Biochemist: The target is a fibronectin type-III domain-containing protein from Hoylesella buccalis: MKDKIIKYLCALFAILLMASCYDRDIIDSKEFNHFMPPVENVTLQDADNSVTLSWTVPKDIPEDIVRPARIEIQVVENGIYRQKVTLSETDPSHADIKVEAGKPYRFIIKMVSSIKNENRVKGESDQIYSKGVIVSR

The starting nanobody, numbered sequentially rather than by an antibody scheme, is: QVQLVESGGGLVQAGGSLRLSCAASGSNSRFDQMGWYRQAPGKQRELVAAINDLIGIRYADSVKGRFTLSRDNAKNTVYLQMNSLKPEDTAVYYCNVDGEPEYWGQGTQVTVSS

This is the structural model for those sequences.
């Protein structure tokens, strides 16, 4: 009985691993089509009860991605996720964020958009995120 | 689950006003950002106005000075007061709660005639 259960769990685990690997057909047919560059030149100015984050929106957003992109900023306060700020204006370059004085913060800044309908492969996610840029105070 | 109840759309003459409302109800989900987007035929959905406790209220440039977003925290409700309406404001207006998860309303038509 115990050996049977272990064999079933191993088989289930192997099936899960193979399912995660079987996305490769899409990758082979769609090389280099979907890349979201991160924001550039990120700076932070601390003003005790507020933080001004500033950045440059990258120029080289691929044409298969909807423009303008959104900026998502994940706010972590004292090691705990607080909330998300989303900027949906065209090419925002800064945000003034309320903070509590004396507490540590991390900010994770991502570019986010959709892949244009004519460039989507069936079964592919239509959202694309950049690598997060992390700044702290 | 969060439910969004939108109201207030309709037909109005240029220069007129409308007030949209969106009430969010449901579980104890955190509502990071609430606001309004719009989509005209053949165009992409665009931000109109949004409120977030950490950054305040943000407006699209095309509506600044004419539209006012406000929030009733006791009711989890946002209001969009739209003044000095122009024909180019004609669109379907969508309520949005941008949290985890994100929620969208079904949309309400605003039509501004000449």
């Amino acid at each position: 009985m115990k050996d049977k259960i272990i064999k079933y769990l191993c088989a289930l685990f192997a099936i899960l691993l193979m399912a995660s690997c079987y996305d490769r057909d899409i990758i082979d047919s769609k090389e280099f089509n979907h890349f979201m560059p991160p924001v550039e030149n990120v700076t932070l100015q601390d003003a005790d009860n507020s933080v001004t984050l500033s950045w440059t929106v990258p120029k080289d957003i691929p044409e298969d991605i909807v423009r303008p992109a959104r900026i998502e900023i994940q706010v972590v306060e004292n090691g705990i996720y607080r909330q998300k700020v989303t900027l949906s204006e065209t090419d925002p370059s800064h945000a003034d964020i309320k903070v509590e004085a004396g507490k540590p913060y991390r900010f994770i800044i991502k570019m986010v958009s959709s892949i244009k309908n004519e460039n989507r492969v069936k079964g592919e996610s239509d959202q694309i995120y950049s690598k997060g840029v992390i700044v702290s105070r | 689950q969060v439910q969004l109840v939108e109201s207030g759309g309709g037909l109005v003459q240029a220069g007129g006003s409308l007030r949209l409302s969106c009430a969010a109800s449901g579980s104890n989900s955190r509502f990071d950002q609430m606001g309004w987007y719009r989509q005209a035929p053949g165009k992409q959905r665009e931000l109109v106005a949004a409120i977030n406790d950490l950054i305040g209220i943000r407006y699209a440039d095309s509506v600044k000075g004419r539209f006012t977003l406000s929030r009733d925290n006791a009711k989890n409700t946002v209001y969009l007061q739209m003044n000095s309406l122009k024909p180019e404001d004609t669109a379907v207006y969508y309520c949005n709660v941008d949290g985890e998860p994100e929620y969208w309303g079904q949309g309400t038509q605003v039509t501004v005639s000449s």

Structural biologist: Every structure and outcome here is a model's prediction, not a laboratory measurement.

Biochemist: What does Asp32Ser/Asp98Trp, in CDR1 and CDR3, do?

Structural biologist: The design is far less likely to bind, by the model, which cannot place it reliably. Originally, Asp32 rests against target Gln83 and hydrogen-bonds to target Lys84's backbone, while Asp98 forms a salt bridge with that lysine and a hydrogen bond with target Thr86. Either edit could disrupt this polar patch.

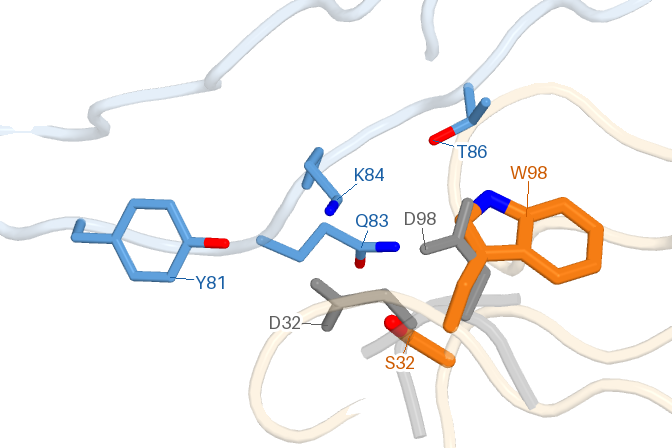
Asp32Ser/Asp98Trp on the earlier pose, with old side chains gray, new ones orange, and target Gln83, Lys84 and Thr86 blue. Throughout, dashed lines are the polar contacts of just the one model drawn; a bond that most other predictions lack is treated as absent in the text.

Biochemist: And Glu100Arg, in CDR3?

Structural biologist: Predicted binding becomes less likely. Glu100 only grazes target Tyr81, whereas arginine sits near target Arg70, probably repelling it. The nanobody shifts, gaining framework contacts but losing others, along with its salt bridge to target Lys84.

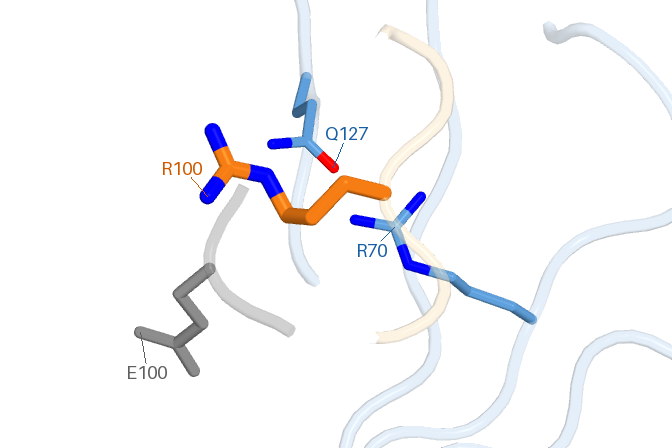
Glu100Arg near target Arg70 and Gln127, with the old binder on the new pose.

Biochemist: What about Ile55Glu, in CDR2?

Structural biologist: The model finds binding far less likely and gives no dependable pose. Ile55 lies against target Val85 and Ile97, a hydrophobic surface that presumably cannot compensate a carboxylate for losing its water.

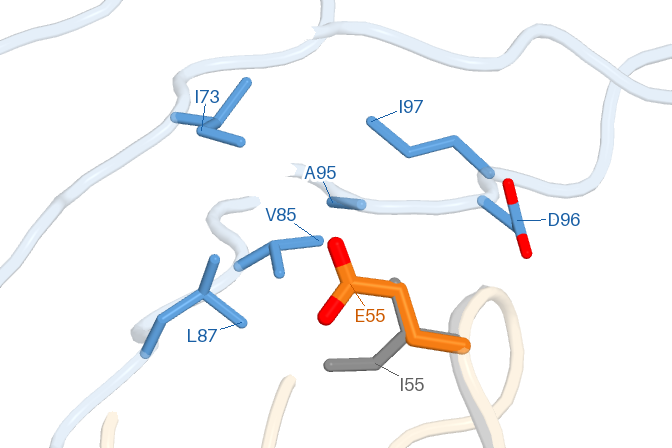
Ile55Glu on the earlier pose, near target Val85 and Ile97.

Biochemist: How does Leu54Lys/Tyr59Phe fare in that loop?

Structural biologist: It is far less likely to bind, with no trustworthy predicted placement. Leu54 contacts target Val75, Gln83, Val85 and Ile97, and its backbone hydrogen-bonds to that of target Lys98. Tyr59 has no consistent contact, so I suspect the charge on that largely greasy patch, though the edits aren't separated.

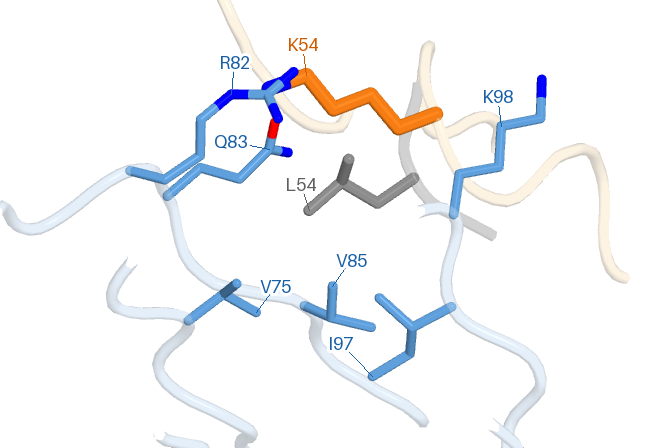
Leu54Lys on the earlier pose, among target Val75, Val85 and Ile97.

Biochemist: What happens with Glu100Gln?

Structural biologist: By the model, binding is less likely. The side chain brushes target Lys84 instead of Tyr81. Meanwhile, binder Asp98 loses its salt bridge to that lysine, and framework Tyr37 its hydrogen bond to target Ser88, so the cost may be indirect.

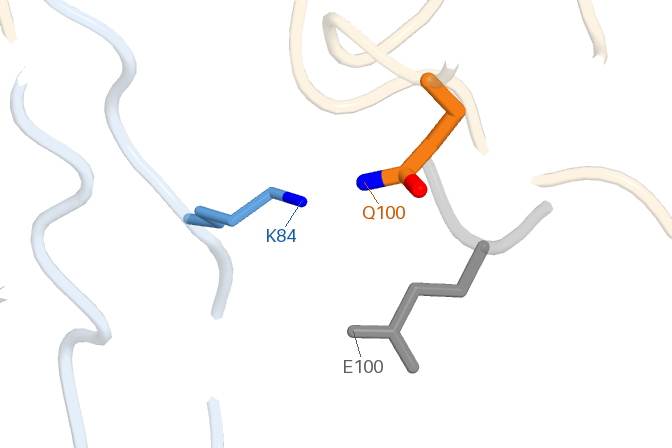
Glu100Gln beside target Lys84, with the old binder on the new pose.

Biochemist: And Pro101Thr, next door?

Structural biologist: This design is more likely to bind, by the model, and replaces the starting sequence as the current lead. Neither residue consistently touches the target, so contacts don't explain the gain. Removing proline might let CDR3 settle differently.

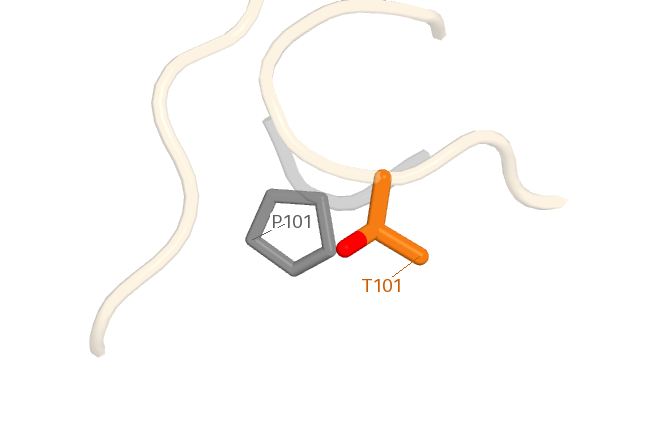
Pro101Thr, with no target residue close enough to draw.

Biochemist: What does Asp32Ala do on that background?

Structural biologist: It lowers the predicted likelihood of binding. Alanine still meets target Gln83, but the hydrogen bonds from binder residues 32 and 52 to target Lys84's backbone disappear, as do some framework contacts. Aspartate's polar end probably helps anchor the nanobody along this strand.

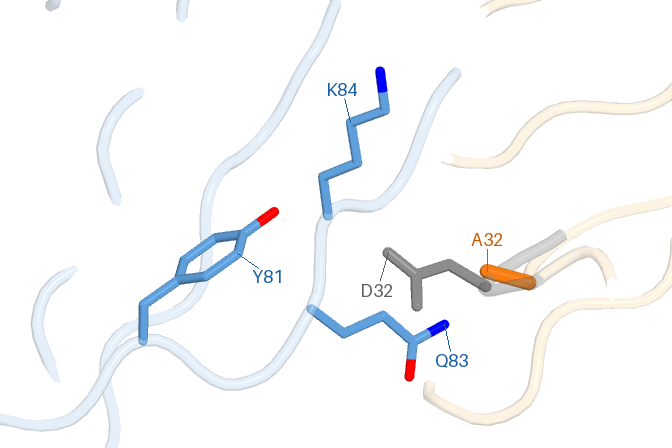
Asp32Ala beside target Tyr81, Gln83 and Lys84.

Biochemist: How about Asp98Asn?

Structural biologist: Binding is more likely in the prediction, so this edit joins Pro101Thr in the current lead. Asparagine keeps the hydrogen bond to target Thr86 but gives up the salt bridge to Lys84. Contacts with the target's Lys84 backbone and Ile97 also go, leaving the gain unexplained by contacts. Perhaps a neutral amide is easier to bury.

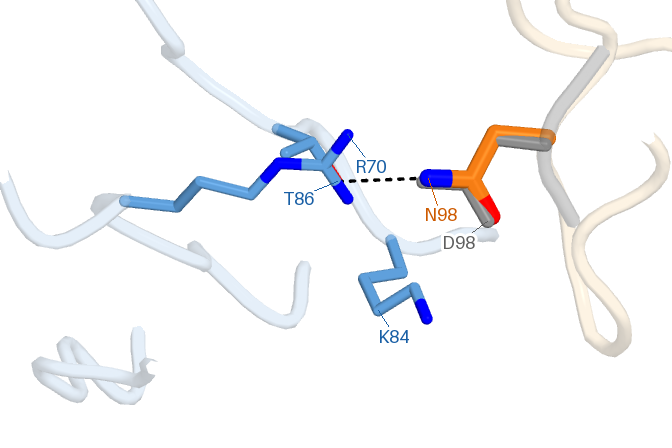
Asp98Asn near target Arg70, Lys84 and Thr86.

Biochemist: And Asn52Glu, in CDR2?

Structural biologist: The model rates it far less likely to bind. Asparagine hydrogen-bonds to target Gln83, while glutamate merely skims that residue, Lys84 and Val85. A longer, charged side chain seems to fit poorly against this strand.

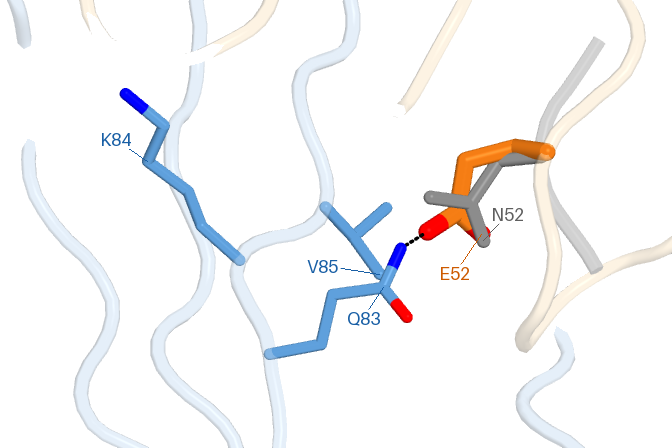
Asn52Glu beside target Gln83, Lys84 and Val85.

Biochemist: What comes of Leu54Gly/Asn98Val?

Structural biologist: Binding becomes far less likely, and the model settles on no reliable arrangement. Glycine removes the side chain covering target Val75 and Val85, and valine cannot supply asparagine's hydrogen bond to target Thr86. Either loss could be responsible.

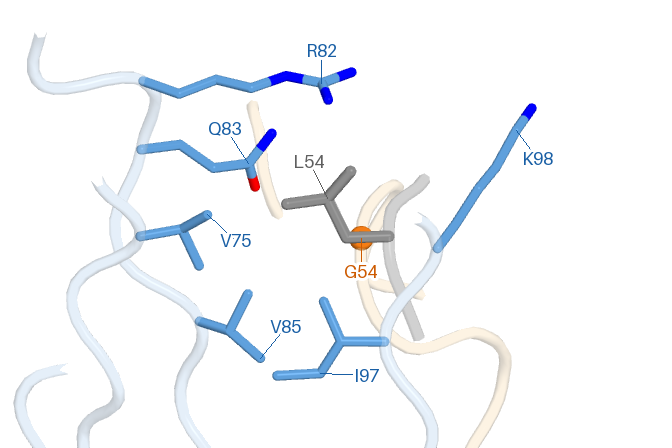
Leu54Gly on the earlier pose, near target Val75, Gln83 and Val85.

Biochemist: And Leu54Ile?

Structural biologist: It is about as likely to bind, by the model, so the current lead keeps leucine. Isoleucine trades target Val75 for Ile97 and preserves the backbone bond to target Lys98. Despite losses elsewhere, similar hydrophobic bulk apparently serves.

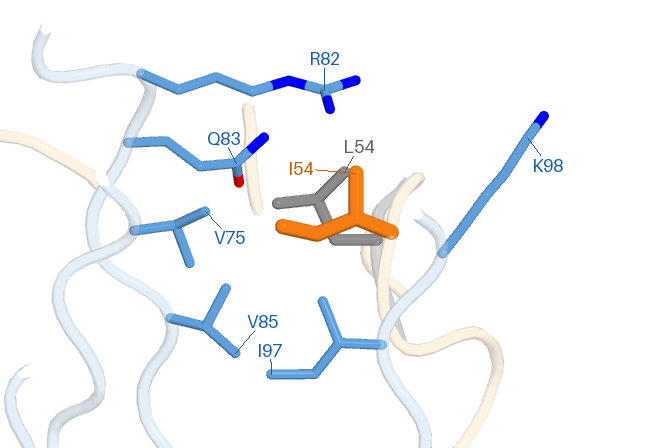
Leu54Ile among target Val75, Val85, Ile97 and Lys98.

Biochemist: What about Arg58His, also in CDR2?

Structural biologist: That makes predicted binding less likely. Arginine lies against target Leu87, forms a salt bridge with Glu89 and hydrogen-bonds to the target's His94 backbone. Histidine, shorter and mostly neutral, scarcely reaches Glu89. New hydrogen bonds from binder Asp32 apparently don't compensate.

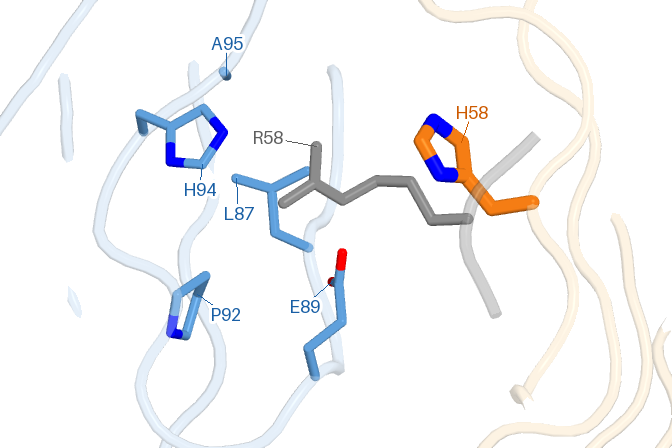
Arg58His near target Leu87, Glu89 and His94.

Biochemist: How does Gln33Ser, in CDR1, come out?

Structural biologist: Far less likely to bind, according to the model. Glutamine leans on target Thr86 and hydrogen-bonds to its backbone; serine, probably too short, holds no lasting contact. The pose moves, and framework Tyr37 and Leu47 lose their hold on target Ser88 and Glu89, respectively.

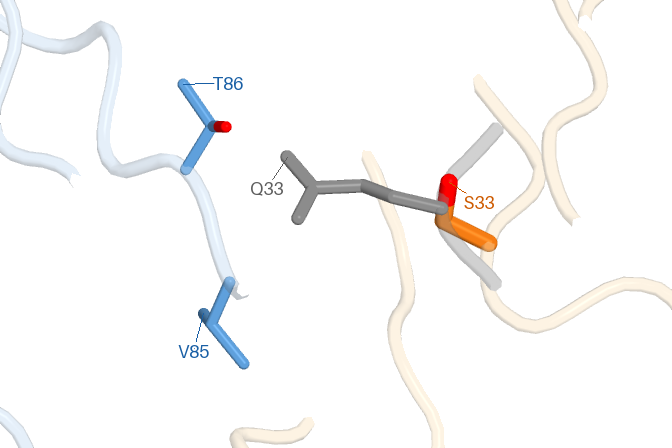
Gln33Ser beside target Val85 and Thr86.

Biochemist: What does Leu54Arg do?

Structural biologist: It leaves the design far less likely to bind, without a convincing modelled pose. Leucine's partners include target Val75 and Val85, and this single edit supports the inference that their patch disfavors positive charge.

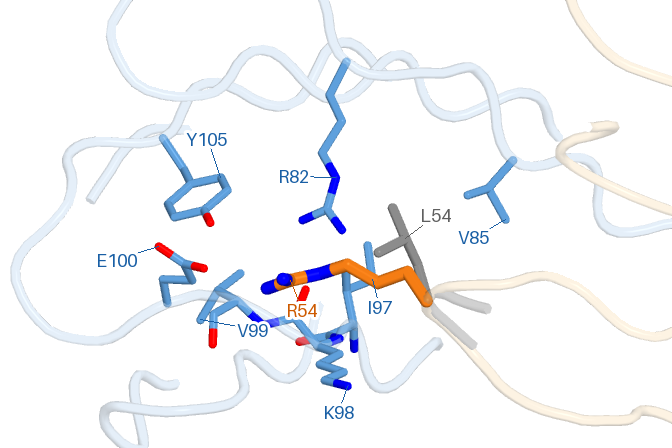
Leu54Arg on the earlier pose, near target Arg82, Val85, Ile97 and Lys98.

Biochemist: And Asn52Thr?

Structural biologist: The computed likelihood of binding falls. Threonine loses the hydrogen bond to target Gln83, making only glancing contact there and at Val85. Binder Leu54 also slips off Val85, although CDR1 gains bonds to target Tyr81. Since glutamate also does worse, asparagine's particular geometry probably matters.

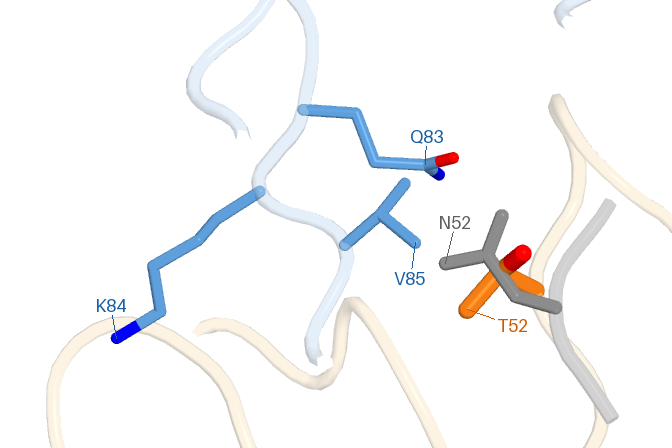
Asn52Thr beside target Gln83, Lys84 and Val85.

Biochemist: What about Asn98Glu?

Structural biologist: The model makes this less likely to bind than the current lead. Glutamate keeps the hydrogen bond to target Thr86 and restores the Lys84 salt bridge, and contacts grow elsewhere, though binder Gly99 loses its backbone bond to that lysine. Asparagine outperforms both acids, suggesting a neutral polar group suits this spot.

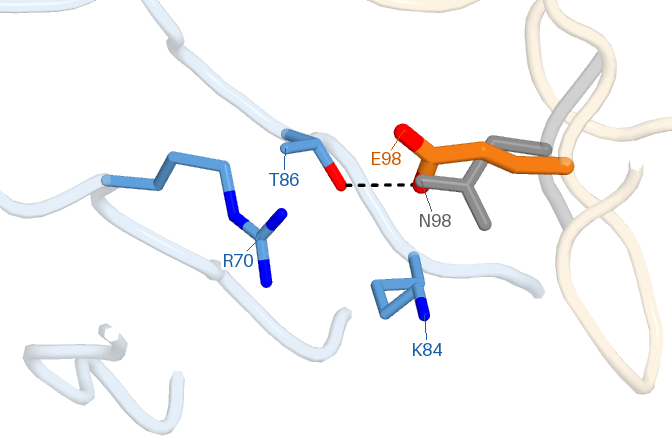
Asn98Glu near target Arg70, Lys84 and Thr86.

Biochemist: How does Glu100Gln behave in the current lead?

Structural biologist: The predicted chance of binding is essentially unchanged, and the edit isn't kept. Neither residue steadily contacts the target, though binder Ile55 regains target Ile97. The earlier penalty seems to depend on the surrounding CDR3 sequence.

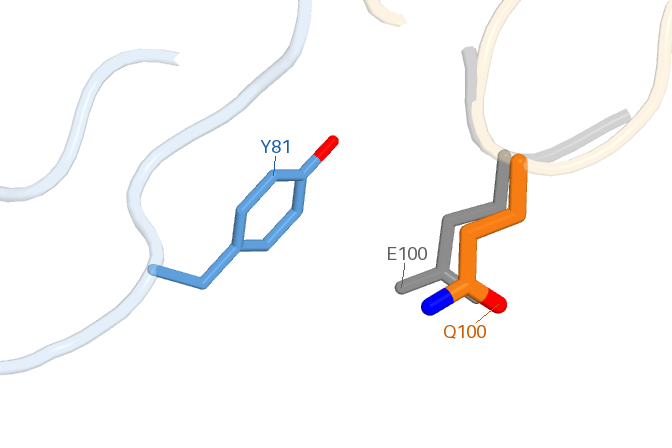
Glu100Gln near target Tyr81.

Biochemist: And Leu54Phe/Ile57Thr, in CDR2?

Structural biologist: The pair is more likely to bind, by the model, and enters the current lead. Phenylalanine keeps target Val75, Gln83 and the Lys98 backbone bond, exchanging Val85 for Arg82 and Ile97. Binder Asp32 and Asn52 regain bonds to target Lys84's backbone, and binder Asp53 gains one to Gln83. Position 57 has no stable contact either way. The ring may fill the patch better, but neither edit is tested alone.

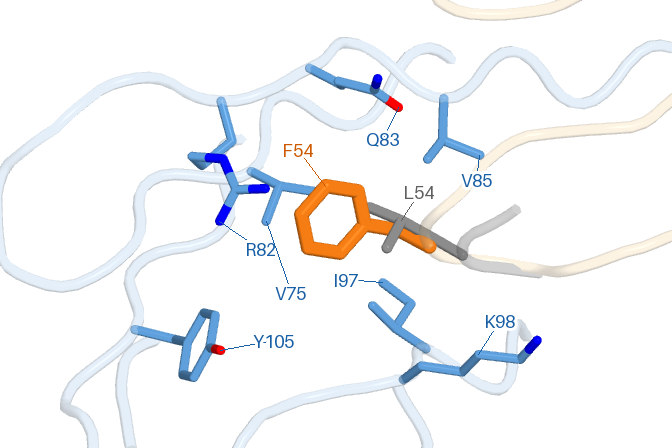
Leu54Phe among target Val75, Arg82, Gln83 and Ile97.

Biochemist: Which design is best overall?

Structural biologist: Leu54Phe/Ile57Thr/Asp98Asn/Pro101Thr, which has a confidently modelled interface and is predicted to be far more likely to bind than the start: QVQLVESGGGLVQAGGSLRLSCAASGSNSRFDQMGWYRQAPGKQRELVAAINDFIGTRYADSVKGRFTLSRDNAKNTVYLQMNSLKPEDTAVYYCNVNGETEYWGQGTQVTVSS

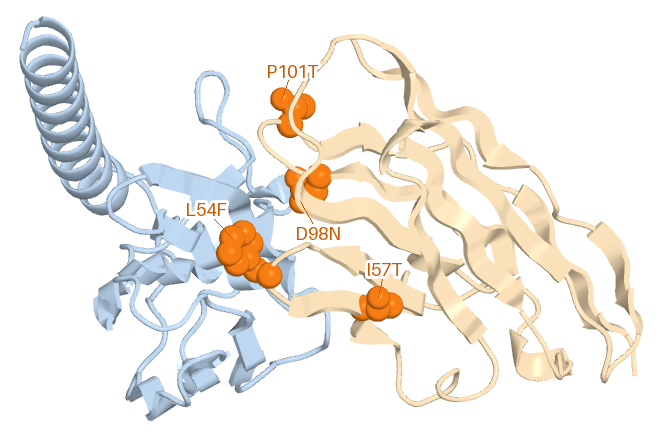
The final complex, with the target pale blue, the binder pale orange and the changed side chains as orange spheres.

Biochemist: So what does this target want from a binder?

Structural biologist: The predictions favor hydrophobic side chains at binder positions 54 and 55, covering target Val75, Val85 and Ile97. Leucine or isoleucine serves at 54, as does phenylalanine alongside Thr57. They also favor hydrogen bonds along the target strand from Gln83 to Thr86, supplied by binder Asp32, Gln33, Asn52 and a neutral Asn98. Beyond that strand, binder Arg58 provides the reach and charge for target Glu89, with framework Tyr37 and Leu47 holding the same target loop.

They disfavor charge on the hydrophobic patch, shorter side chains at binder positions 32, 33 and 58, glutamate or threonine at 52, and arginine at 100, near target Arg70. Nor is an extra salt bridge automatically a gain: at binder position 98, the predictions prefer the amide to either acid.